The target was a bacterial radical SAM protein of the TIGR01212 family. Its site consisted mostly of loops, bordered by short stretches of helix, and the binder was a nanobody. All structures were predicted, and binding outcomes were computed from their interfaces rather than measured.

Target sequence: MRTLYDEALAEEDVIGLSIGTRPDCLAPETIALLKEYSQKYHVWLELGLQSVHDKTLQLINRGHNFQQFLDAVRACAGGSLNICVHIIIGLPGESDKDVLQTAQSIAALPINGIKIHSLLALEGTTLGEMYKKESIKLISKEKYVSLVADVLEILPSTMVIQRLTADGYRDIFLAPGWAMNKLDVLNSINKELERRDSYQGKHYR

Starting nanobody: EVQLVESGGGLVQTGDSLRLSCAASGSGFSRNAVAWFRQAPGKQRELVARVDSGGSTTYADFAKVRFTISRDTAKQTVYLQMSSLRPEDTAVYYCAVLRFINPYWGQGTQVTVSS

Computed backbone of the complex, before any changes:
């Protein structure tokens, strides 16, 4: 682990380090190493949470629960290490309230950044098979835009918004069609905030 | 994190059989569906065969009779047994761990079937 990080940081053009992982894959030794490097370099740790609801995490077969995420955040917080969280809006079985509860939980944690992703149906995945069989409906663009605006209003203004659109796999993408037009989605979110006369952090606390 | 390494590709003749292997390292292999995809020149990547954690299989129509997917959980390995190969089976074959919402890919192995 250290050798790999040293090689990455030895590159002349590298200013910092960004590492993505699941909360359940983060060993104490890795945390200690990341904290050490964060004293000298700009380091981001990206944690895939998706939802705070354990029922949802079990449904989508994540390898962690919310408590493991909390433990990872607690172990990493309090230093120079920047924490970015990943969440998905439109997960099966989640209501608007469930999404907002995820946002509230994140807003209360020492988290420095967030990536917000819409749910995609991809060829071969369990969700993709359910989509092709018409046994599941994906979130509409209008609902996604509305929920993203709601989430942004709840998040502290100091939290870096690193992504608001889907992380697509174009060659295996099935649905929803609107998610592939990233610029349209971003413009729609901006227009919704403008319509509300609103901004990130308006409802924080 | 899972790492996937495919092997067993190569140049074969029409009518031949070939067995592809995909060795996984790391966690998560046994909990997820595993699949083979292929990508022919100028085409989009397409599903060939899928096996879930309970052993249930799904095949593309072109593969249903001629190909068999299997997994060995103890060895963390998935196989694609291909028989009666045809020139249209020429492609790069990719192993994937298929999580509920996101795939994880290997590097691919080339299969070329000459007439």
């Amino acid at each position: 682990m250290r050798t790999l990080y040293d090689e990455a940081l030895a590159e002349e053009d590298v200013i910092g380090l960004s590492i993505g992982t699941r909360p359940d894959c983060l060993a104490p030794e890795t945390i200690a190493l990341l904290k050490e490097y964060s004293q000298k370099y700009h380091v981001w740790l990206e944690l895939g949470l998706q939802s705070v609801h354990d029922k949802t995490l079990q449904l989508i077969n994540r390898g962690h629960n919310f408590q493991q995420f909390l433990d990872a955040v607690r172990a990493c917080a309090g230093g120079s290490l920047n924490i970015c969280v990943h969440i998905i809006i439109g997960l099966p079985g989640e209501s608007d309230k469930d999404v907002l509860q995820t946002a509230q939980s994140i807003a209360a944690l020492p988290i420095n950044g967030i990536k917000i992703h819409s749910l995609l149906a991809l060829e071969g995945t369990t969700l993709g098979e359910m989509y092709k069989k018409e046994s599941i409906k994906l979130i509409s663009k209008e609902k996604y835009v509305s929920l993203v605006a709601d989430v942004l209003e709840i998040l502290p203004s100091t939290m870096v918004i690193q992504r608001l659109t889907a992380d697509g796999y174009r060659d295996i993408f099935l649905a929803p069609g609107w998610a592939m037009n990233k610029l349209d989605v971003l413009n729609s979110i901006n227009k919704e905030l403008e319509r509300r006369d609103s901004y990130q952090g308006k409802h924080y606390r | 994190e899972v790492q996937l390494v495919e092997s067993g590709g190569g140049l074969v003749q029409t009518g031949d059989s070939l067995r592809l292997s995909c060795a996984a390292s790391g966690s998560g292999f046994s909990r997820n569906a595993v699949a083979w995809f292929r990508q022919a020149p100028g085409k989009q990547r397409e599903l060939v065969a899928r096996v879930d954690s309970g052993g249930s299989t799904t095949y593309a129509d072109f593969a249903k009779v001629r190909f068999t997917i299997s997994r060995d959980t103890a060895k963390q390995t998935v196989y694609l047994q291909m028989s009666s190969l045809r020139p249209e089976d020429t492609a790069v074959y990719y192993c994937a761990v298929l999580r509920f919402i996101n795939p994880y890919w290997g590097q691919g192995t080339q299969v070329t079937v000459s007439s």

Numbering ran sequentially along each chain, without an antibody scheme. In the starting design, the nanobody's CDR3 lay along the target's Leu119 to Met130 segment, while its framework met target Glu123, Asp171 and Ile172. Each candidate was made by swapping nanobody residues in the current lead, the best design so far.

The first candidate carried Leu98Asn, at a CDR3 leucine that rested against target Gly124. According to the prediction, it bound worse than the starting design. No reliable pose emerged, but a polar amide may have been a poor substitute for nonpolar packing.

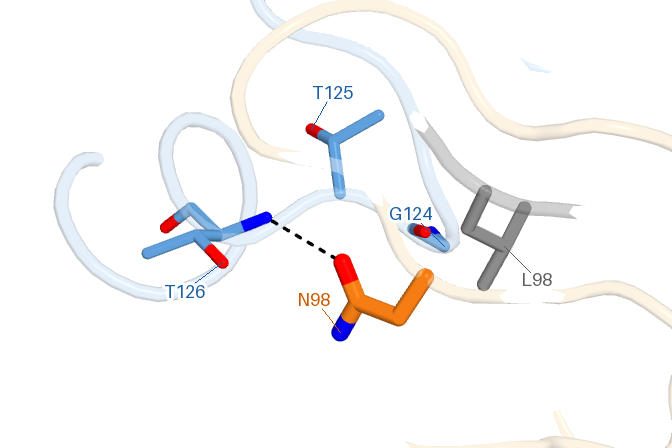
Leu98Asn, with the old side chain gray, the new one orange, and target Gly124, Thr125 and Thr126 blue. Dashes in these pictures mark polar contacts in a single prediction; a bond that most other predictions lack is treated as absent in the text.

Arg99His and Ile101Val came together in CDR3, where the arginine lay near target Arg22 and Arg62 and the isoleucine touched target Leu119 and Leu127. The computed outcome was essentially no change. His99 grazed target Arg22 and Thr125, Val101 kept the isoleucine's partners, and nanobody Phe100 lost target Leu59. Any relief of charge repulsion was perhaps small or offset.

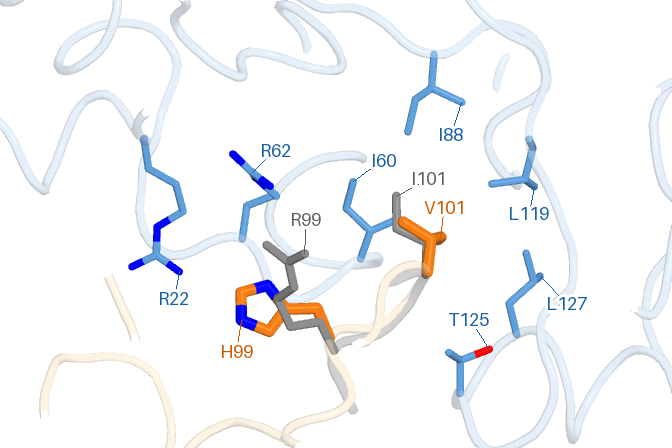
Arg99His and Ile101Val with target Arg22, Arg62, Leu119 and Leu127.

The next candidate combined Arg31Asn, Arg50Trp and Ile101Thr. Arg31 in CDR1 had no steady partner, Arg50 in CDR2 hydrogen-bonded to the backbone of target Gly124, and Ile101 met target Leu119 and Leu127. The combination was predicted to be strongly unfavorable. It gave no dependable pose, and no single swap could be blamed.

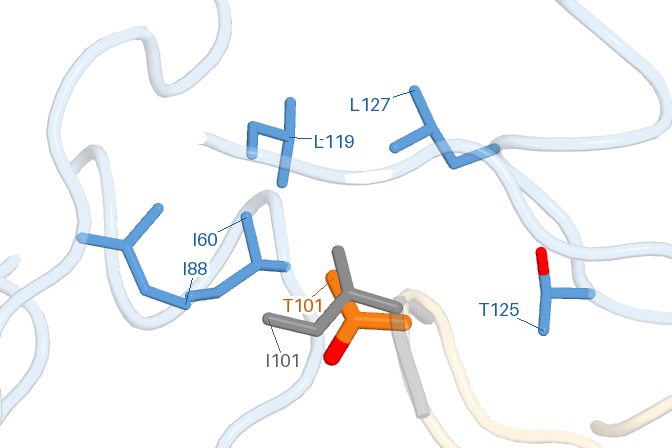
Ile101Thr with target Ile60, Ile88, Leu119 and Leu127.

Phe100Tyr added a hydroxyl to a CDR3 ring nestled among target Leu59, Ile60, Thr126, Leu127 and Met130. By the model's reckoning, the variant was about as good a binder as the current lead, and it was not kept. Tyrosine lost Met130 but retained the backbone hydrogen bond to Leu127 and added one to Thr126. The pocket apparently accepted either aromatic ring.

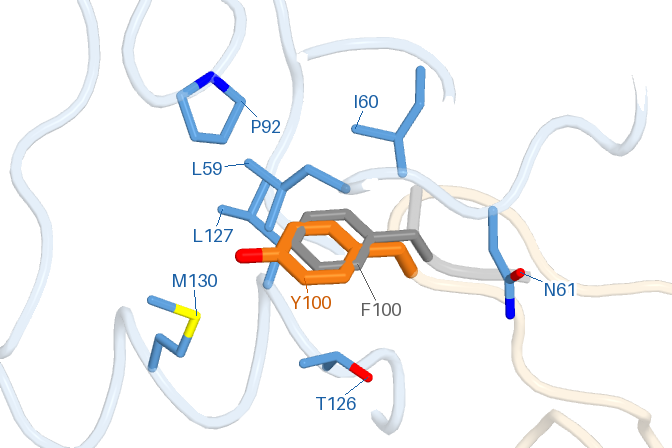
Phe100Tyr with target Leu59, Ile60, Thr126, Leu127 and Met130.

Arg99Ser replaced only the arginine near target Arg22 and Arg62. Following this swap, the modelled complex was more stable, and the candidate became the current lead. Ser99 merely brushed target Thr125 and Thr126, so the gain probably came from removing a bulky cation from a positive neighborhood. The earlier histidine may have been too large, or its benefit masked by the accompanying swap.

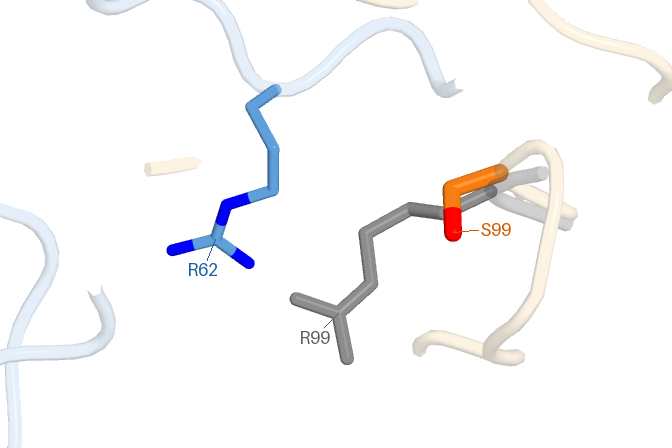
Arg99Ser with target Arg62.

Thr58Pro, Leu98Pro and Ile101Val followed. Thr58 in CDR2 lightly touched target Glu129, while Leu98 met target Gly124 and Ile101 met target Leu119 and Leu127. Under these swaps, predicted binding was far worse, and the nanobody could not be placed with confidence. Since Val101 had been tolerated earlier, suspicion fell on the prolines, which restrict the backbone and lack an amide hydrogen.

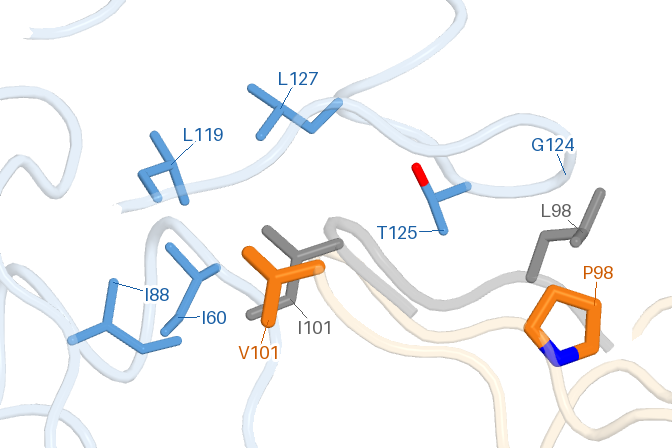
Leu98Pro and Ile101Val with target Leu119, Gly124, Thr125 and Leu127.

Another candidate joined Arg50Asn, Phe100Val and Ile101Ser. In the current lead, Arg50 touched target Gly124 and Glu129, Phe100 occupied a pocket that now included target Pro92, and Ile101 lay on target Leu119 and Leu127. The prediction had this variant binding far worse. No trustworthy pose remained, plausibly because the shorter side chains gave up both packing and hydrogen bonding.

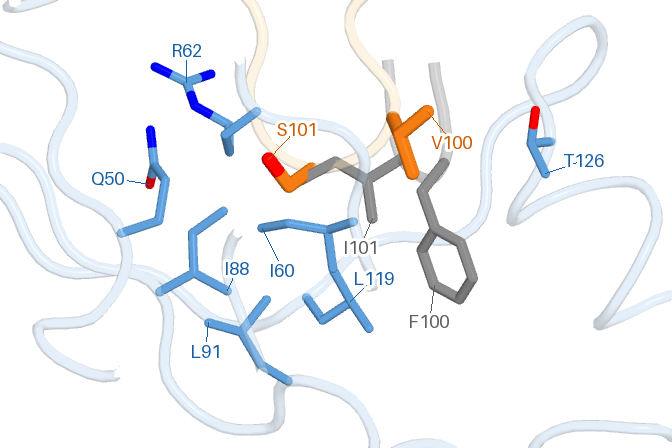
Phe100Val and Ile101Ser with target Ile60, Ile88, Leu119 and Thr126.

Phe100Ser, on its own, removed the ring from among target Ile60, Pro92, Thr126, Leu127 and Met130. The outcome for engagement of the target was a large predicted loss, with no settled pose. Serine could in principle make the same backbone hydrogen bonds, which suggested that burial of the ring was what anchored the loop.

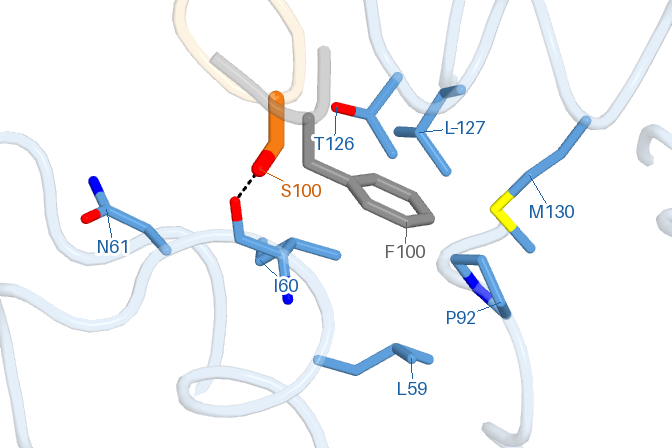
Phe100Ser with target Ile60, Pro92, Thr126, Leu127 and Met130.

Asn32Asp altered a CDR1 residue that by then only skimmed target Asn61. The swap had no appreciable computed effect and was not carried forward. Asp32 formed a hydrogen bond to Asn61, but such a bond may have gained little over bonding to water.

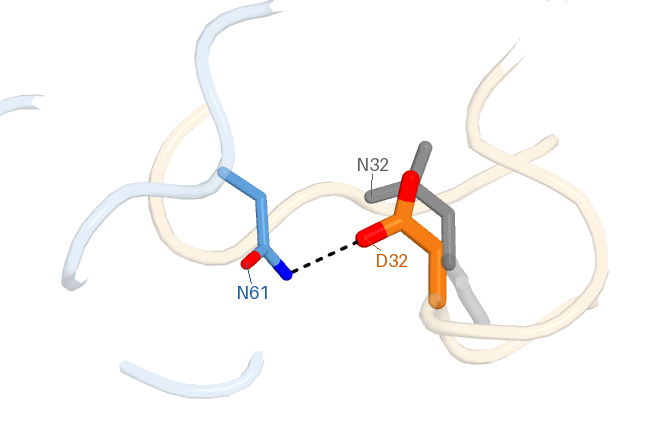
Asn32Asp with target Asn61.

Ser27Thr, Arg50Lys and Ser99Ala were then combined. Ser27 in CDR1 grazed target Arg22, Arg50 engaged target Gly124 and Glu129, and Ser99 brushed target Thr125 and Thr126. The model judged this a weaker binder than the current lead. Thr27 still grazed Arg22, Ala99 gained a backbone hydrogen bond with Thr126, and several contacts shifted elsewhere. Lys50 formed a salt bridge with Glu129 but lost the bond to Gly124, a possible though unproven cause of the decline.

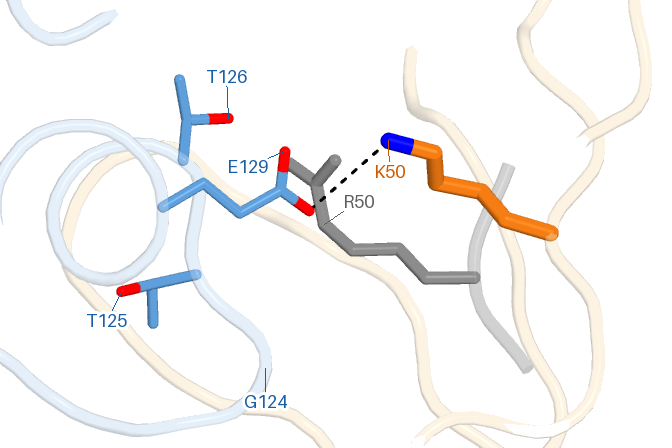
Arg50Lys with target Gly124, Thr125, Thr126 and Glu129.

Arg31Ile and Val34Ala both fell in CDR1, where Arg31 now made a backbone hydrogen bond to target Asn61 and Val34 had no steady target contact. After these swaps, the complex was predicted to be less stable. Neither new residue held onto the target, and nanobody Arg50 and Pro103 lost their packing on target Gly124 and Tyr169, respectively. Altering CDR1 may have changed how the whole nanobody sat.

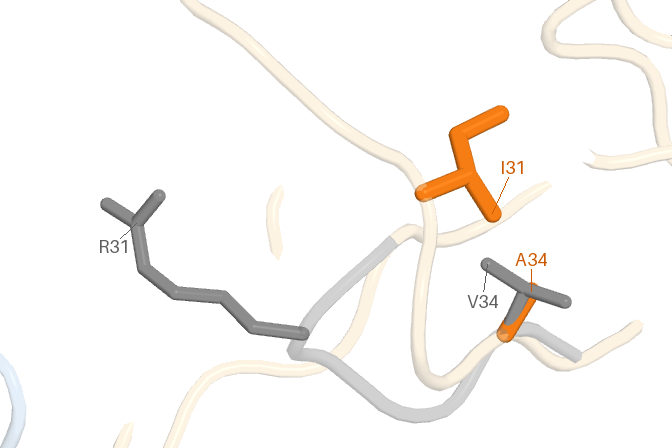
Arg31Ile and Val34Ala, with the old binder laid onto the new pose and no target residue near enough to draw.

Arg50Asn was next tried alone, replacing the arginine that bonded to target Gly124 and leaned on Glu129. Modelled binding was far worse under this swap, and no convincing pose was found. Asparagine probably lacked the reach and charge to serve those partners.

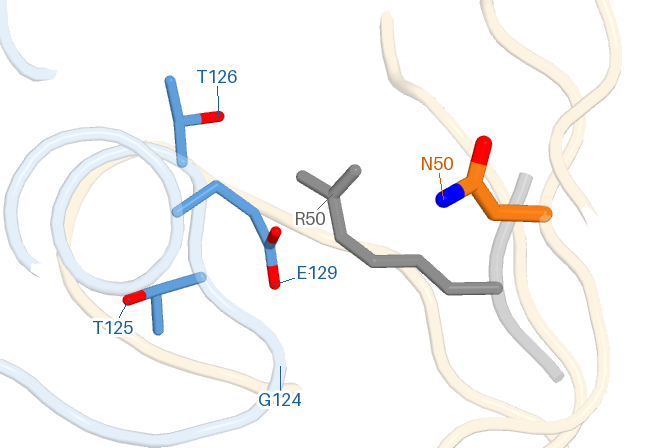
Arg50Asn with target Gly124, Thr125, Thr126 and Glu129.

Leu98Val and Ile101Asp changed the leucine on target Gly124 and the isoleucine on target Leu119 and Leu127. According to the prediction, the variant bound better, and it became the current lead, with Ser99 retained. Both new residues kept the same partners, while nanobody Arg31 came near the like-charged target Arg22. These contacts did not explain the gain, and neither swap could be credited alone.

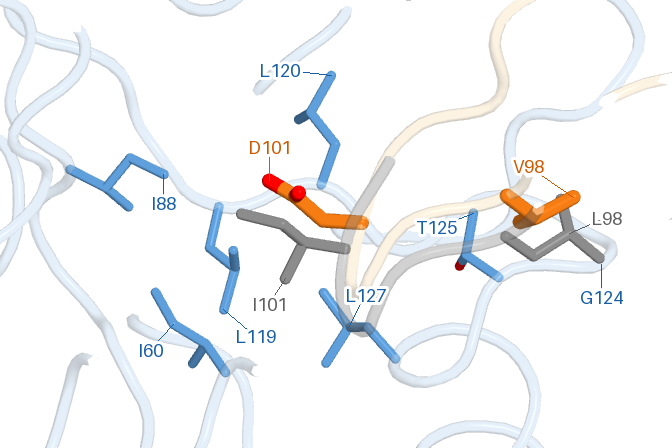
Leu98Val and Ile101Asp with target Leu119, Gly124, Thr125 and Leu127.

Val98Leu, Ser99Thr and Asn102Ser all lay in CDR3. Val98 rested on target Gly124, Ser99 brushed target Thr125 and Thr126, and Asn102 skimmed target Leu122, Thr125 and Tyr169. The computed outcome was an improvement, making this the current lead. Leu98 reached both Gly124 and Thr125, Thr99 made a backbone hydrogen bond with Thr126, and Ser102 grazed Thr125, although nanobody Asp101 lost target Leu127. Closer pairing of CDR3 with the target loop was a likely reason.

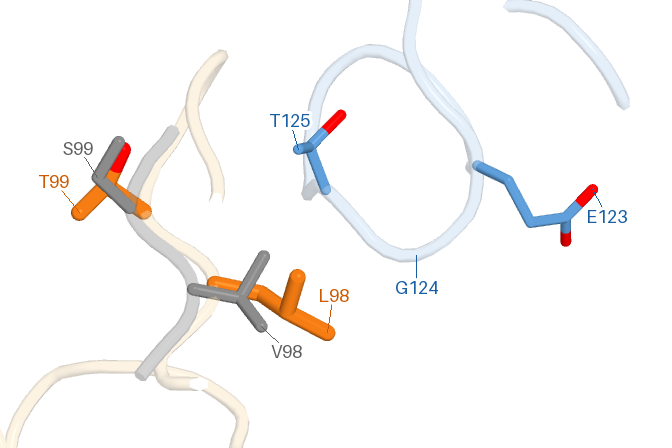
Val98Leu and Ser99Thr with target Glu123, Gly124 and Thr125.

Arg50Tyr, Leu98Tyr and Thr99Ala replaced residues that together engaged target Gly124, Thr125, Thr126 and Glu129. The set was strongly unfavorable in the model and yielded no reliable pose. Losing the arginine could have sufficed, and the rings may also have crowded the target loop.

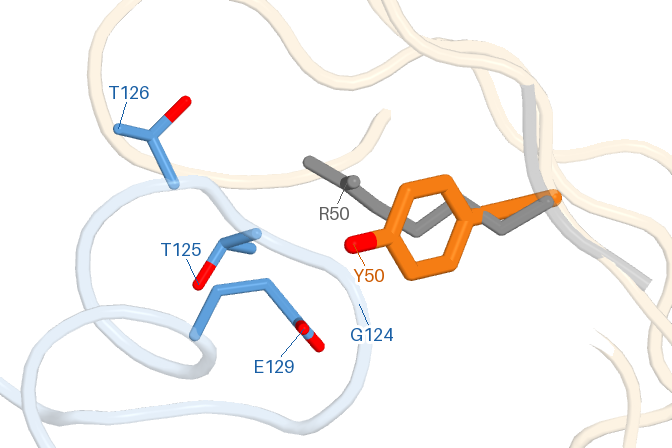
Arg50Tyr, laid onto the earlier design's pose, with target Gly124, Thr125, Thr126 and Glu129.

Leu98Pro and Pro103Thr changed the leucine on target Gly124 and Thr125 and the CDR3 proline on target Tyr169. By the model's reckoning, this was a far weaker binder. Pro98 kept the leucine's partners, but Thr103 left Tyr169 and only grazed target Thr125 and Ile172, while nanobody Phe100 lost target Leu119. Relocating the proline may have reshaped CDR3.

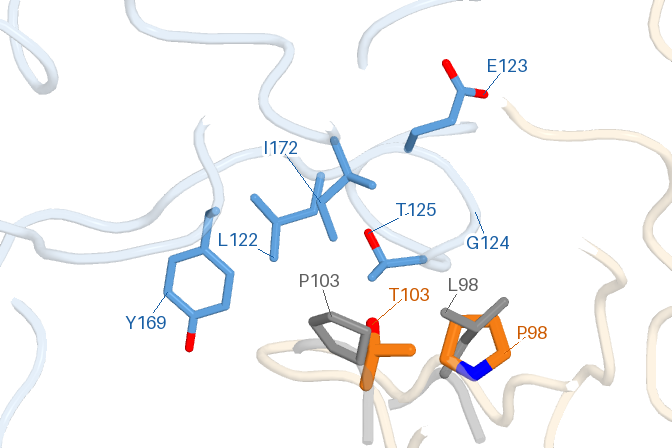
Leu98Pro and Pro103Thr with target Gly124, Thr125, Tyr169 and Ile172.

Phe100Asp and Pro103Met replaced the ring among target Ile60, Pro92, Leu119, Thr126 and Leu127, and the proline on target Tyr169. Following these swaps, the predicted complex was far less stable, with no dependable pose. A carboxylate probably suited the largely nonpolar pocket poorly, though the methionine may have contributed.

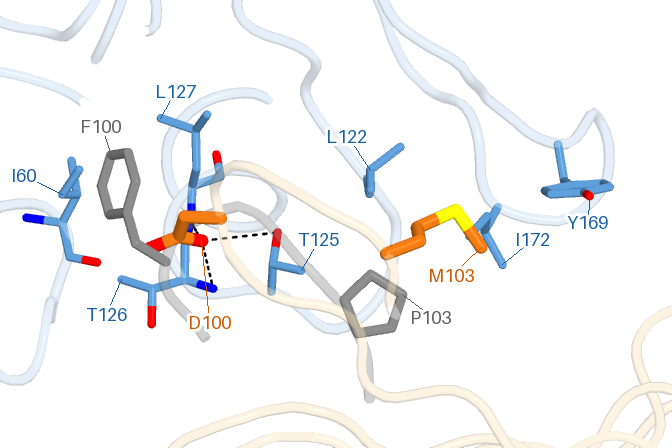
Phe100Asp and Pro103Met with target Ile60, Thr126, Leu127 and Tyr169.

The best design overall was the candidate made by Val98Leu, Ser99Thr and Asn102Ser, which differed from the start by Arg99Thr, Ile101Asp and Asn102Ser. It was predicted to bind far better than the starting nanobody, with moderate confidence in its interface.

Final nanobody: EVQLVESGGGLVQTGDSLRLSCAASGSGFSRNAVAWFRQAPGKQRELVARVDSGGSTTYADFAKVRFTISRDTAKQTVYLQMSSLRPEDTAVYYCAVLTFDSPYWGQGTQVTVSS

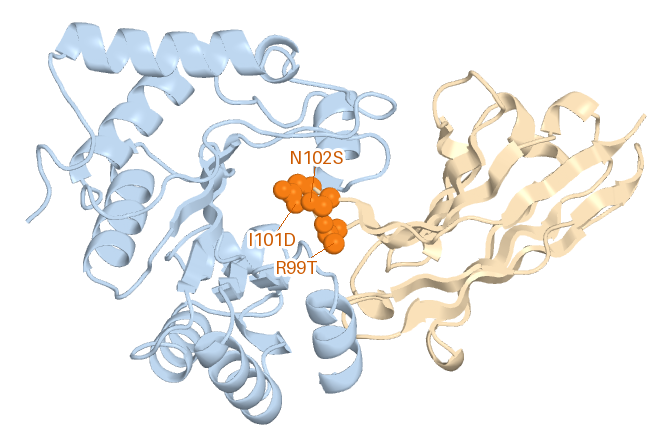
The final complex, with the target pale blue, the nanobody pale orange, and side chains that differ from the start as orange spheres.

The predictions favored a nanobody with an aromatic ring at position 100, phenylalanine or tyrosine, against target Ile60 and Leu127, and arginine at position 50, spanning target Gly124 and Glu129. They preferred leucine or valine at 98 and a small, uncharged serine or threonine at 99. Aspartate at 101 and serine at 102 were compatible with improvement, though neither was tested alone. The best design also kept its Pro103 on target Tyr169 and its framework contacts with target Glu123, Asp171 and Ile172, including the salt bridge from nanobody Arg45.

The predictions disfavored arginine at 99, asparagine at 50 or 98, and loss of the ring at 100. On the weaker evidence of combined swaps, they also argued against other replacements for Arg50 and against adding or moving prolines in the binding loops.